# Fitting a helical minibinder to RsfS

The site on RsfS, the ribosomal silencing factor from Bacillota, poses a problem of mixed chemistry. Aromatic and aliphatic side chains lie across a sheet and a neighbouring helix, bordered by charges and loops. A binder has to cover the greasy surface while finding partners for the polar groups it shields from water.

Target sequence: MDPNVLKDEIVKILENKNGGDISVIDLANKSGIADFFVIATGKNPSHVKALAEAIEDKLAELNIDLIRSEGKNDARWIVLDYSYVIVHIFNAETRDFYCLETLWKER

Starting binder, 78 residues: DDEVREEDMRPFLRLARSMLRKIIAIKEAVEENPGDEELEEQLQELIEELKAFVEHFGERFGDYELYEFFISALEEIQ

Co-folded model of the target and the binder:
């Protein structure tokens, strides 16, 4: 699937599930790591998990394989690796502490 | 460091290791394709991104040993 289409589908899922502060970081000029990071905030542990599950369920219906995930049990910072797009779902405290998106904005 | 920060090590380590694996794979491709400047540029860009990523998180974890581990691994790749 086109990384732009994949990124847009993920953003739509997050919006439909009321994900907070959805941010997309375009990495295509910088890296072979991924084309995009998609970052969102969940309001509580159940919401963080629900956002991740919604993405996994929908993309599985589209036959898009999840390569790797981390952080689901803790629900503070969940990583979903879809190769060209890597999804980060945080609670608010953890997102503010790590400031992940600022790392690439300075470029 | 508190318990909350230690639990965040798992997602960080998975991502950092994934980036390192991609770097190693591209290094092998560079070695098999001498003179491919696009692969060499891609390799160097990934190395610099991993260094910046590890440094960014190392500052927040306050874990100097984690930073040294990944920097040492990257130096061996060069």
């Amino acid at each position: 699937m086109d990384p732009n289409v994949l990124k847009d589908e993920i953003v739509k899922i997050l919006e439909n599930k009321n994900g907070g502060d959805i941010s997309v970081i375009d990495l295509a000029n910088k890296s072979g790591i991924a084309d995009f990071f998609v970052i969102a905030t969940g309001k509580n542990p159940s919401h963080v998990k629900a956002l991740a599950e919604a993405i996994e369920d929908k993309l599985a219906e589209l036959n898009i394989d999840l390569i790797r995930s981390e952080g689901k049990n803790d629900a503070r910072w969940i990583v979903l690796d879809y190769s060209y797009v890597i999804v980060h779902i945080f609670n608010a405290e953890t997102r503010d502490f790590y400031c992940l998106e600022t790392l690439w904005k300075e470029r | 460091d508190d318990e909350v920060r230690e639990e965040d090590m798992r997602p960080f380590l998975r991502l950092a290791r994934s980036m390192l694996r991609k770097i190693i794979a591209i290094k092998e491709a560079v070695e098999e394709n001498p003179g491919d400047e696009e692969l060499e540029e891609q390799l160097q860009e990934l190395i610099e991104e991993l260094k910046a990523f590890v440094e960014h998180f190392g500052e927040r974890f306050g874990d100097y040993e984690l930073y040294e581990f990944f920097i040492s691994a990257l130096e061996e790749i060069q």

The structures and binding effects described here are all computed, and experiments would be needed to confirm them.

The binder meets the target through its first two helices. Each design modifies the running best, initially the starting sequence. Replacements are always in the binder, and the residues they contact belong to the target.

## Design 1: Arg21→His and Phe57→Leu

Arg21, in helix 1, has no steady target contact, whereas Phe57, in helix 2, lies against Trp77, Tyr98 and Leu100. According to the prediction, this variant binds worse than the running best. No reliable pose emerges. Leucine probably fills the aromatic patch less well, although His21 could share the blame.

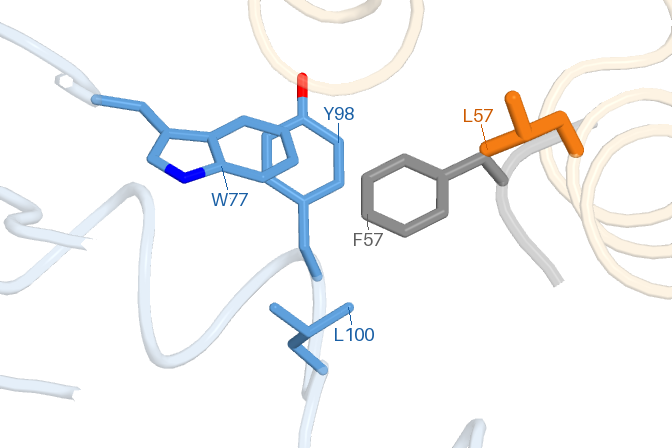
Phe57→Leu beside target Trp77, Tyr98 and Leu100, with the old side chain gray, the new one orange and target residues blue. Here and below, any dashes link polar atoms that lie close in one sampled model; the text counts only contacts that most of the models share.

## Design 2: Arg60→Ser

Arg60, in helix 2, rests on target Phe97 and Tyr98 and hydrogen-bonds to their backbone. The computed consequence for complex formation is a loss. The model cannot place the binder confidently, presumably because serine is too short to cover the rings and reach the backbone.

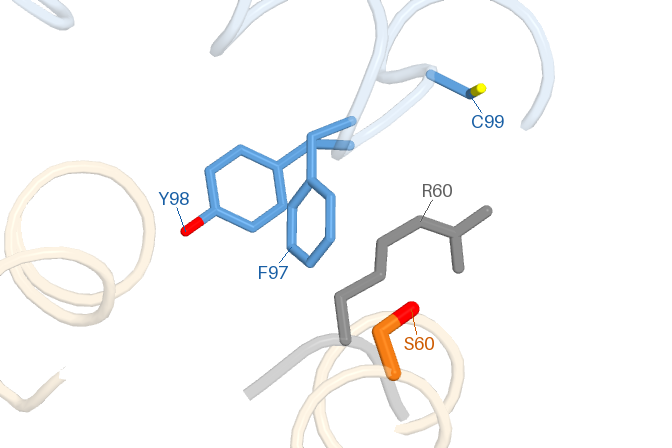
Arg60→Ser with target Phe97, Tyr98 and Cys99.

## Design 3: Arg10→Lys and Arg60→Trp

Arg10, in helix 1, only grazes target Glu70, while Arg60 holds Phe97 and Tyr98. With these replacements, the modelled complex weakens. The pose is again uncertain. Lys10 is a conservative change, so I suspect the rigid, uncharged tryptophan, which cannot reach for backbone carbonyls as arginine does.

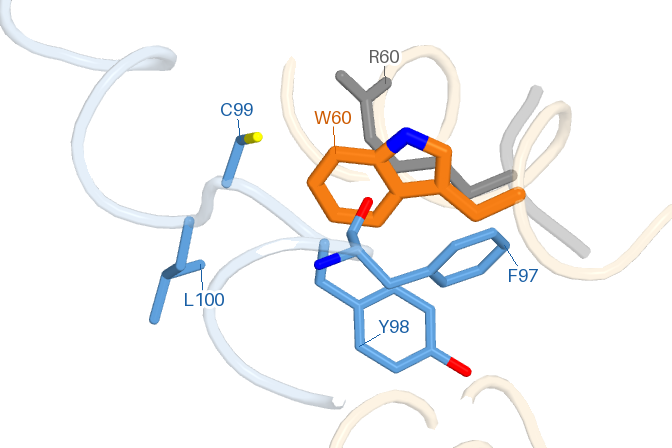
Arg60→Trp, laid onto the earlier pose, with target Phe97, Tyr98, Cys99 and Leu100.

## Design 4: Arg14→Tyr, Phe53→Gly and Ser72→Asn

Arg14, in helix 1, forms a salt bridge with target Glu70 but also lies against the like-charged Arg68. Phe53, in helix 2, covers Leu103 and Trp104, and Ser72, in helix 3, has no steady partner. The variant is predicted to bind about as well as the running best, and is not kept.

Tyr14 spreads over Arg68, Glu70, Val79 and Asp81, hydrogen-bonding to the last. Gly53 scarcely reaches Leu103, and Asn72 stays clear. A gain and a loss may be cancelling.

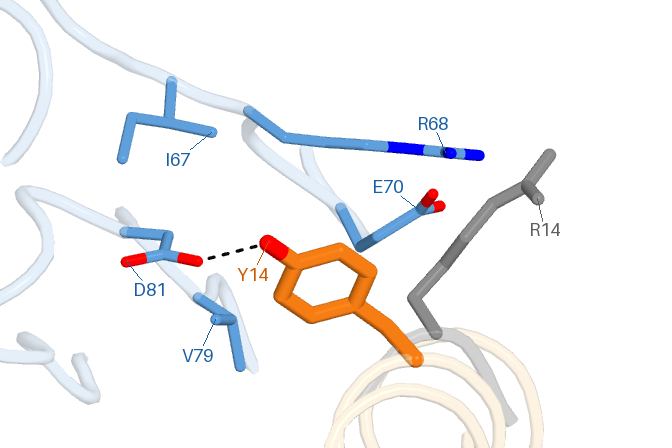
Arg14→Tyr with target Arg68, Glu70, Val79 and Asp81.

## Design 5: Arg21→Lys and Arg60→Asn

Here the noncontacting Arg21 changes along with Arg60, the partner of target Phe97 and Tyr98. The predicted effect on binding is a loss, with no dependable pose. Asparagine can donate hydrogen bonds, but probably lacks the reach and charge that suit position 60.

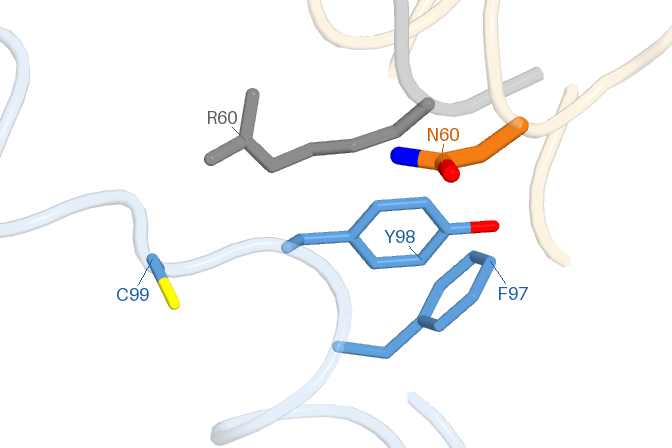
Arg60→Asn with target Phe97, Tyr98 and Cys99.

## Design 6: Arg14→Tyr

Arg14, caught between attraction to target Glu70 and repulsion from Arg68, is now replaced alone. Owing to Arg14→Tyr, the modelled complex strengthens, and this becomes the running best.

The ring again contacts Arg68, Glu70, Val79 and Asp81, with a hydrogen bond to Asp81. Broader packing and relief of repulsion apparently outweigh the lost salt bridge. The other replacements in design 4 therefore offset a benefit, most likely through losing the Phe53 ring.

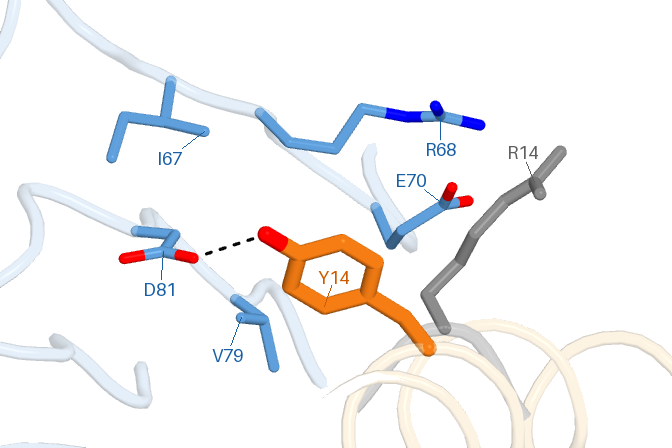
Arg14→Tyr among target Ile67, Arg68, Glu70, Val79 and Asp81.

## Design 7: Ser18→Lys and Leu46→Tyr

Ser18, in helix 1, just brushes target Ile33, and Leu46, in helix 2, sits on Ser31. The prediction has this variant binding better than the running best, and both replacements carry forward.

Lys18 lies along Ile33 and Ile86 and forms a salt bridge with Asp81, plausibly suiting both the greasy surface and its acidic edge. Tyr46 covers Ser31 and Gly32. Either replacement could account for the gain.

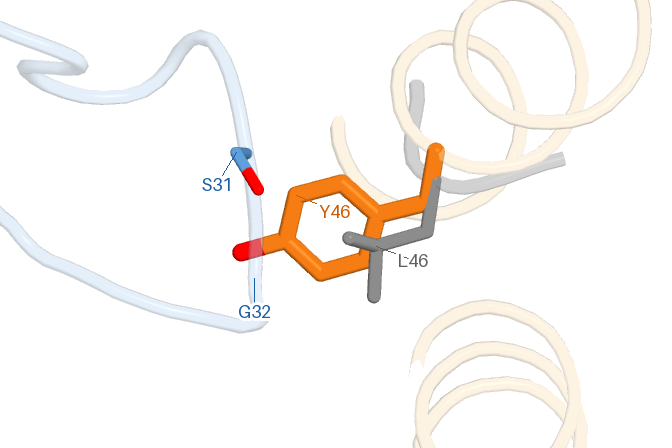
Leu46→Tyr against target Ser31 and Gly32.

## Design 8: Leu15→Lys and Phe61→Gln

Leu15, in helix 1, nestles against target Trp77 and Ile86, while Phe61, in helix 2, contacts Tyr98. The computed result is a large loss, and no credible pose is found. Both replacements bring polar groups onto hydrophobic surface, and burying the lysine charge is probably especially costly.

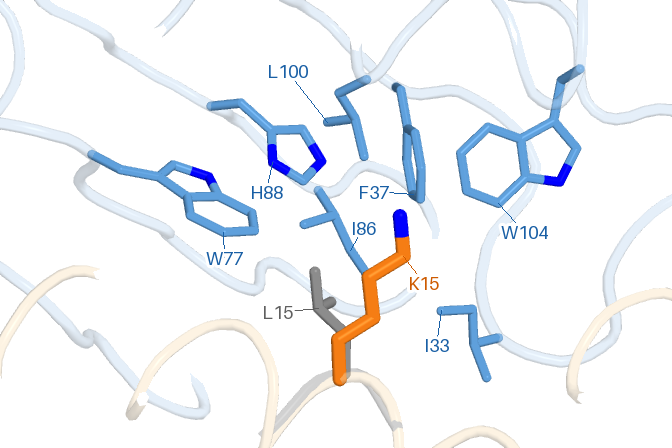
Leu15→Lys, laid onto the earlier pose, with target residues including Ile33, Trp77, Ile86 and His88.

## Design 9: Glu7→Val and Glu49→Pro

Glu7, in helix 1, touches target Asp74 despite their like charges. Glu49, in helix 2, hydrogen-bonds to Ser31 and Trp104. With this pair, the predicted complex weakens.

Val7 contacts Tyr98, and Pro49 meets Lys30 and Ser31 without hydrogen bonding. Binder Asp8 also loses its salt bridge to Arg76 and its hold on Tyr98. Those losses, perhaps with proline straining the helix, could explain the result.

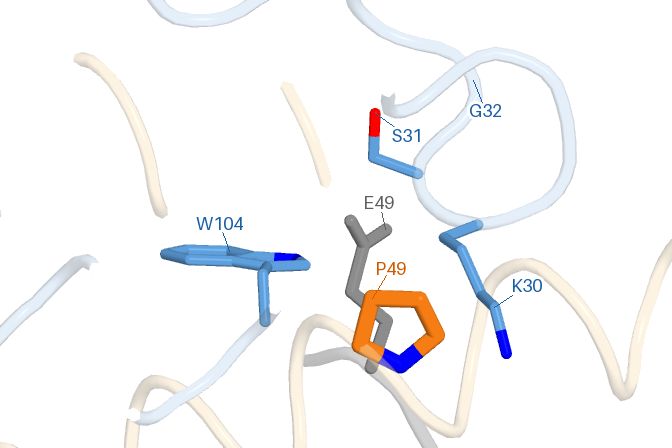
Glu49→Pro with target Lys30, Ser31, Gly32 and Trp104.

## Design 10: Phe12→Ile and Phe53→Met

Phe12, in helix 1, leans on target Trp77, and Phe53 on Leu103 and Trp104. This variant is expected to bind worse than the running best.

Ile12 reaches Trp77 and Tyr98, and Met53 keeps the old partners, but binder Met19 loses Ile33 and Trp104. The rings may support the packing better, although other contacts appear and the explanation is not clear-cut.

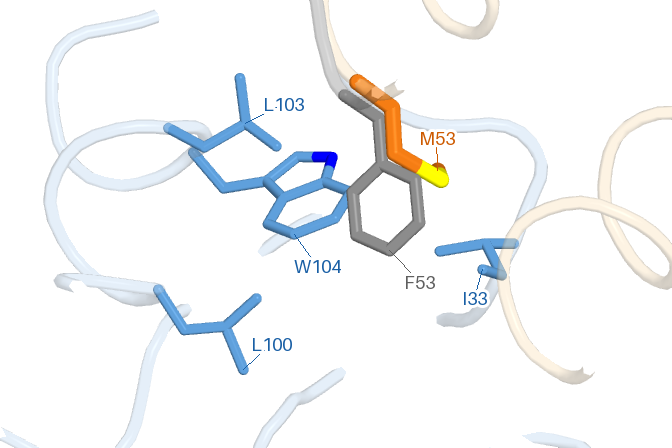
Phe53→Met with target Ile33, Leu100, Leu103 and Trp104.

## Design 11: Pro11→Ala and Glu45→Thr

Pro11, within helix 1, contacts target Glu70, Trp77 and Val79. Glu45, in helix 2, hardly reaches Asn29. The predicted consequence is a gain, giving a new running best.

Ala11 retains only Trp77, and Thr45 meets Lys30. Meanwhile binder Glu7 gains contact with Gly71 and hydrogen bonds to Asn73. Removing proline may let helix 1 settle against that loop, though the effect of Thr45 cannot be separated.

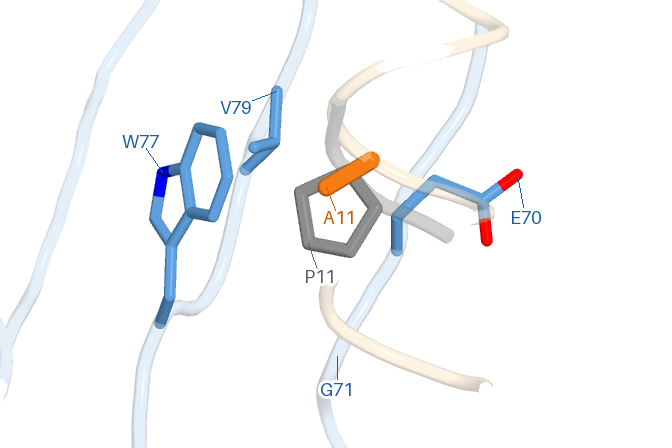
Pro11→Ala with target Glu70, Gly71, Trp77 and Val79.

## Design 12: Tyr46→Arg and Glu49→Gly

Tyr46 covers target Ser31 and Gly32, while Glu49 hydrogen-bonds to Ser31 and Trp104. After these replacements, the modelled complex weakens.

Arg46 keeps the same neighbours, but Gly49 has no steady contact. Losing the glutamate's bonds and putting flexible glycine in a helix are both plausible costs.

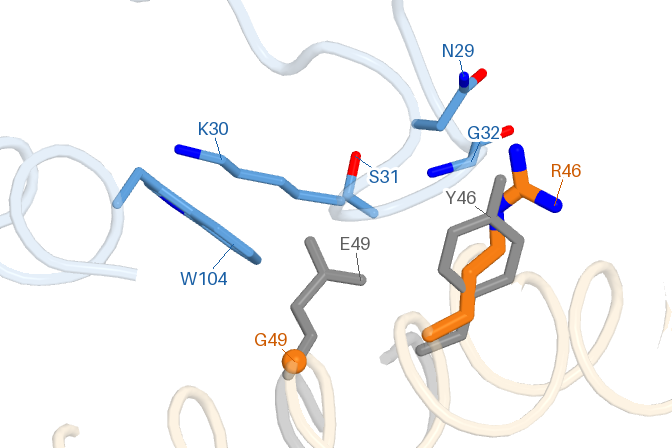
Tyr46→Arg and Glu49→Gly with target Lys30, Ser31, Gly32 and Trp104.

## Design 13: Phe61→Leu

Phe61 has target Tyr98 as its only partner. According to the prediction, the leucine variant binds worse than the running best. Leu61 still touches Tyr98, so hydrophobic contact alone seems insufficient. A flat ring probably fits better, consistent with the glutamine variant in design 8.

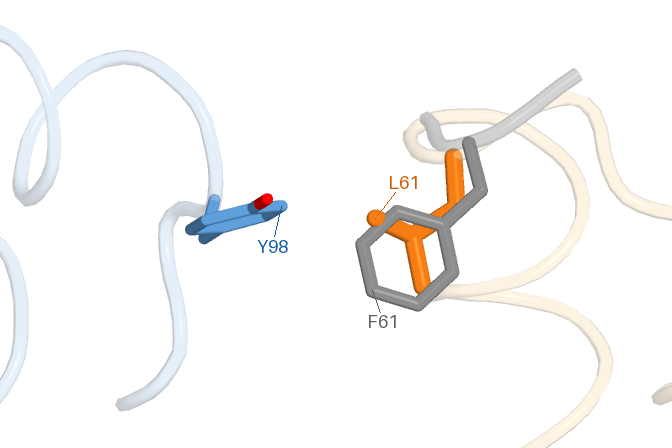
Phe61→Leu beside target Tyr98.

## Design 14: Glu7→Met and Ala52→Gly

Glu7 now contacts target Gly71, Asn73 and Asp74, hydrogen-bonding to the Asn73 side chain and the loop backbone. Ala52, in helix 2, skims Leu103. The computed effect on complex formation is a loss.

Met7 keeps only Asp74, and Gly52 remains marginal. The lost hydrogen bonds may matter more than relief of charge repulsion, and glycine may also loosen helix 2.

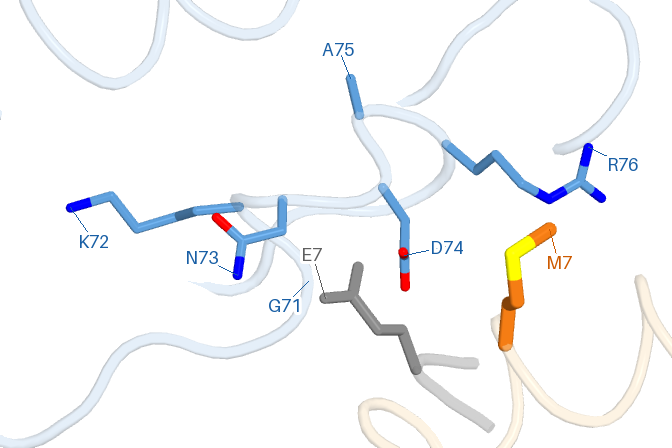
Glu7→Met beside the target loop from Gly71 to Arg76.

## Design 15: Ala11→Ser and Lys18→Phe

Ala11 sits on target Trp77, and Lys18 spans Ile33 and Ile86 while pairing with Asp81. With these replacements, the predicted complex weakens greatly.

Ser11 still touches Trp77, but Phe18 retains only Ile33, and binder Met19 loses Trp104. The missing salt bridge is a likely cause, possibly compounded by a hydroxyl against the tryptophan.

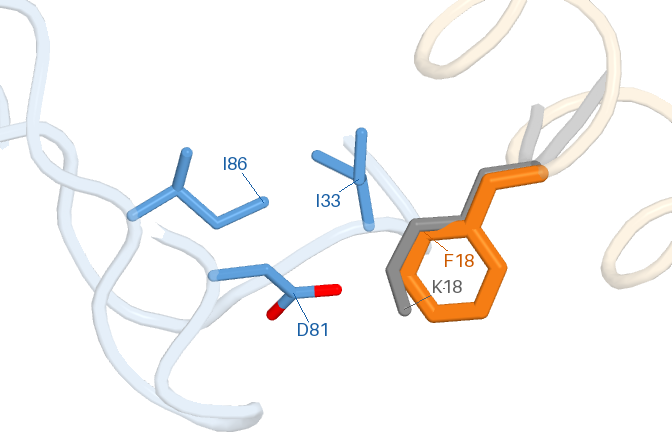
Lys18→Phe with target Ile33, Asp81 and Ile86.

## Design 16: Val4→Ala, Glu49→Tyr and Arg60→Lys

Val4, in helix 1, contacts target Asp74 and Arg76. Glu49 bonds to Ser31 and Trp104, and Arg60 lies on Phe97 and Tyr98, bonding to the Phe97 backbone. The variant is predicted to bind better than the running best and takes its place.

Ala4 largely withdraws. Tyr49 reaches Lys30, Trp104 and Arg107 and hydrogen-bonds to the Lys105 backbone, a plausible but unisolated source of the gain. Lys60 preserves arginine's contacts, suggesting that length and positive charge are what serine, tryptophan and asparagine could not supply together.

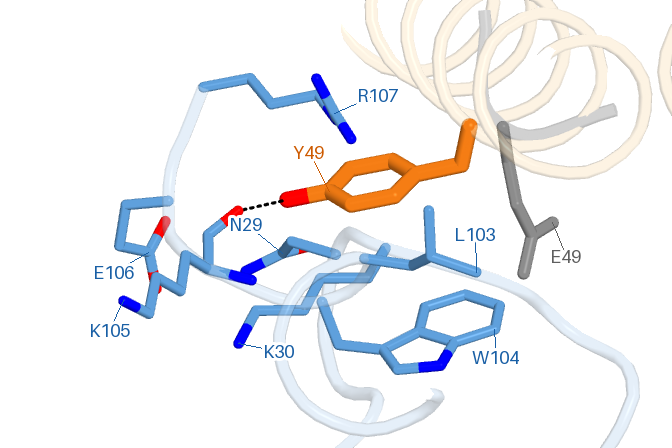
Glu49→Tyr with target residues including Lys30, Trp104, Lys105 and Arg107.

## Design 17: Ala25→Glu and Ala73→Lys

Neither Ala25, in helix 1, nor Ala73, in helix 3, has a steady target contact. The computed consequence is essentially no difference, and the running best stands. Both new side chains also stay off the target, which probably explains the indifference.

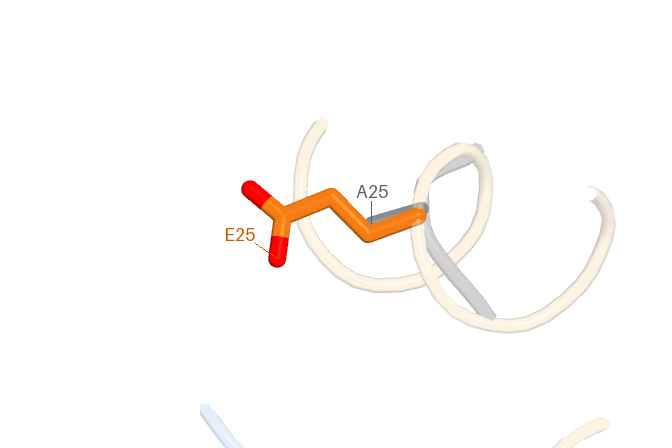
Ala25→Glu, with no target residue close enough to be drawn.

## What RsfS wants from a binder

Design 16 is the best overall, with a confidently modelled interface and far better predicted binding than the start. It carries Val4→Ala, Pro11→Ala, Arg14→Tyr, Ser18→Lys, Glu45→Thr, Leu46→Tyr, Glu49→Tyr and Arg60→Lys.

Final sequence: DDEAREEDMRAFLYLARKMLRKIIAIKEAVEENPGDEELEEQLQTYIEYLKAFVEHFGEKFGDYELYEFFISALEEIQ

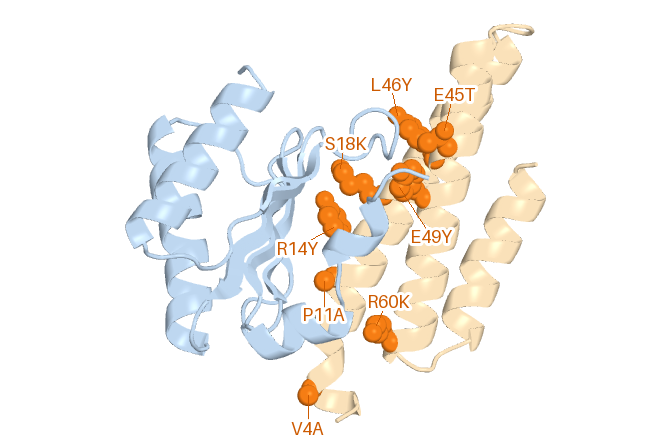
The final complex, with the target pale blue, the binder pale orange and side chains that differ from the start as orange spheres.

The predictions favor a hydrophobic centre, with binder Ala11 and Leu15 against target Trp77, Met19 against Ile33 and Trp104, and phenylalanines at 53, 57 and 61 over the surface running from Tyr98 to Trp104.

Around it, they favor side chains that combine packing with polar bonding. Binder Tyr14 and Lys18 engage target Asp81, Glu7 bonds to the Asn73 loop, and Asp8 pairs with Arg76. Tyrosines at 46 and 49 cover the loops at the edge, and position 60 suits a long, positive side chain reaching the Phe97 backbone.

Avoid polar replacements in the centre, trading away the phenylalanines at 53, 57 and 61, and proline or glycine in the contacting helices. Much of this rests on combined replacements, and the cleanest predicted evidence is for tyrosine at 14, phenylalanine over leucine at 61, and arginine over serine at 60.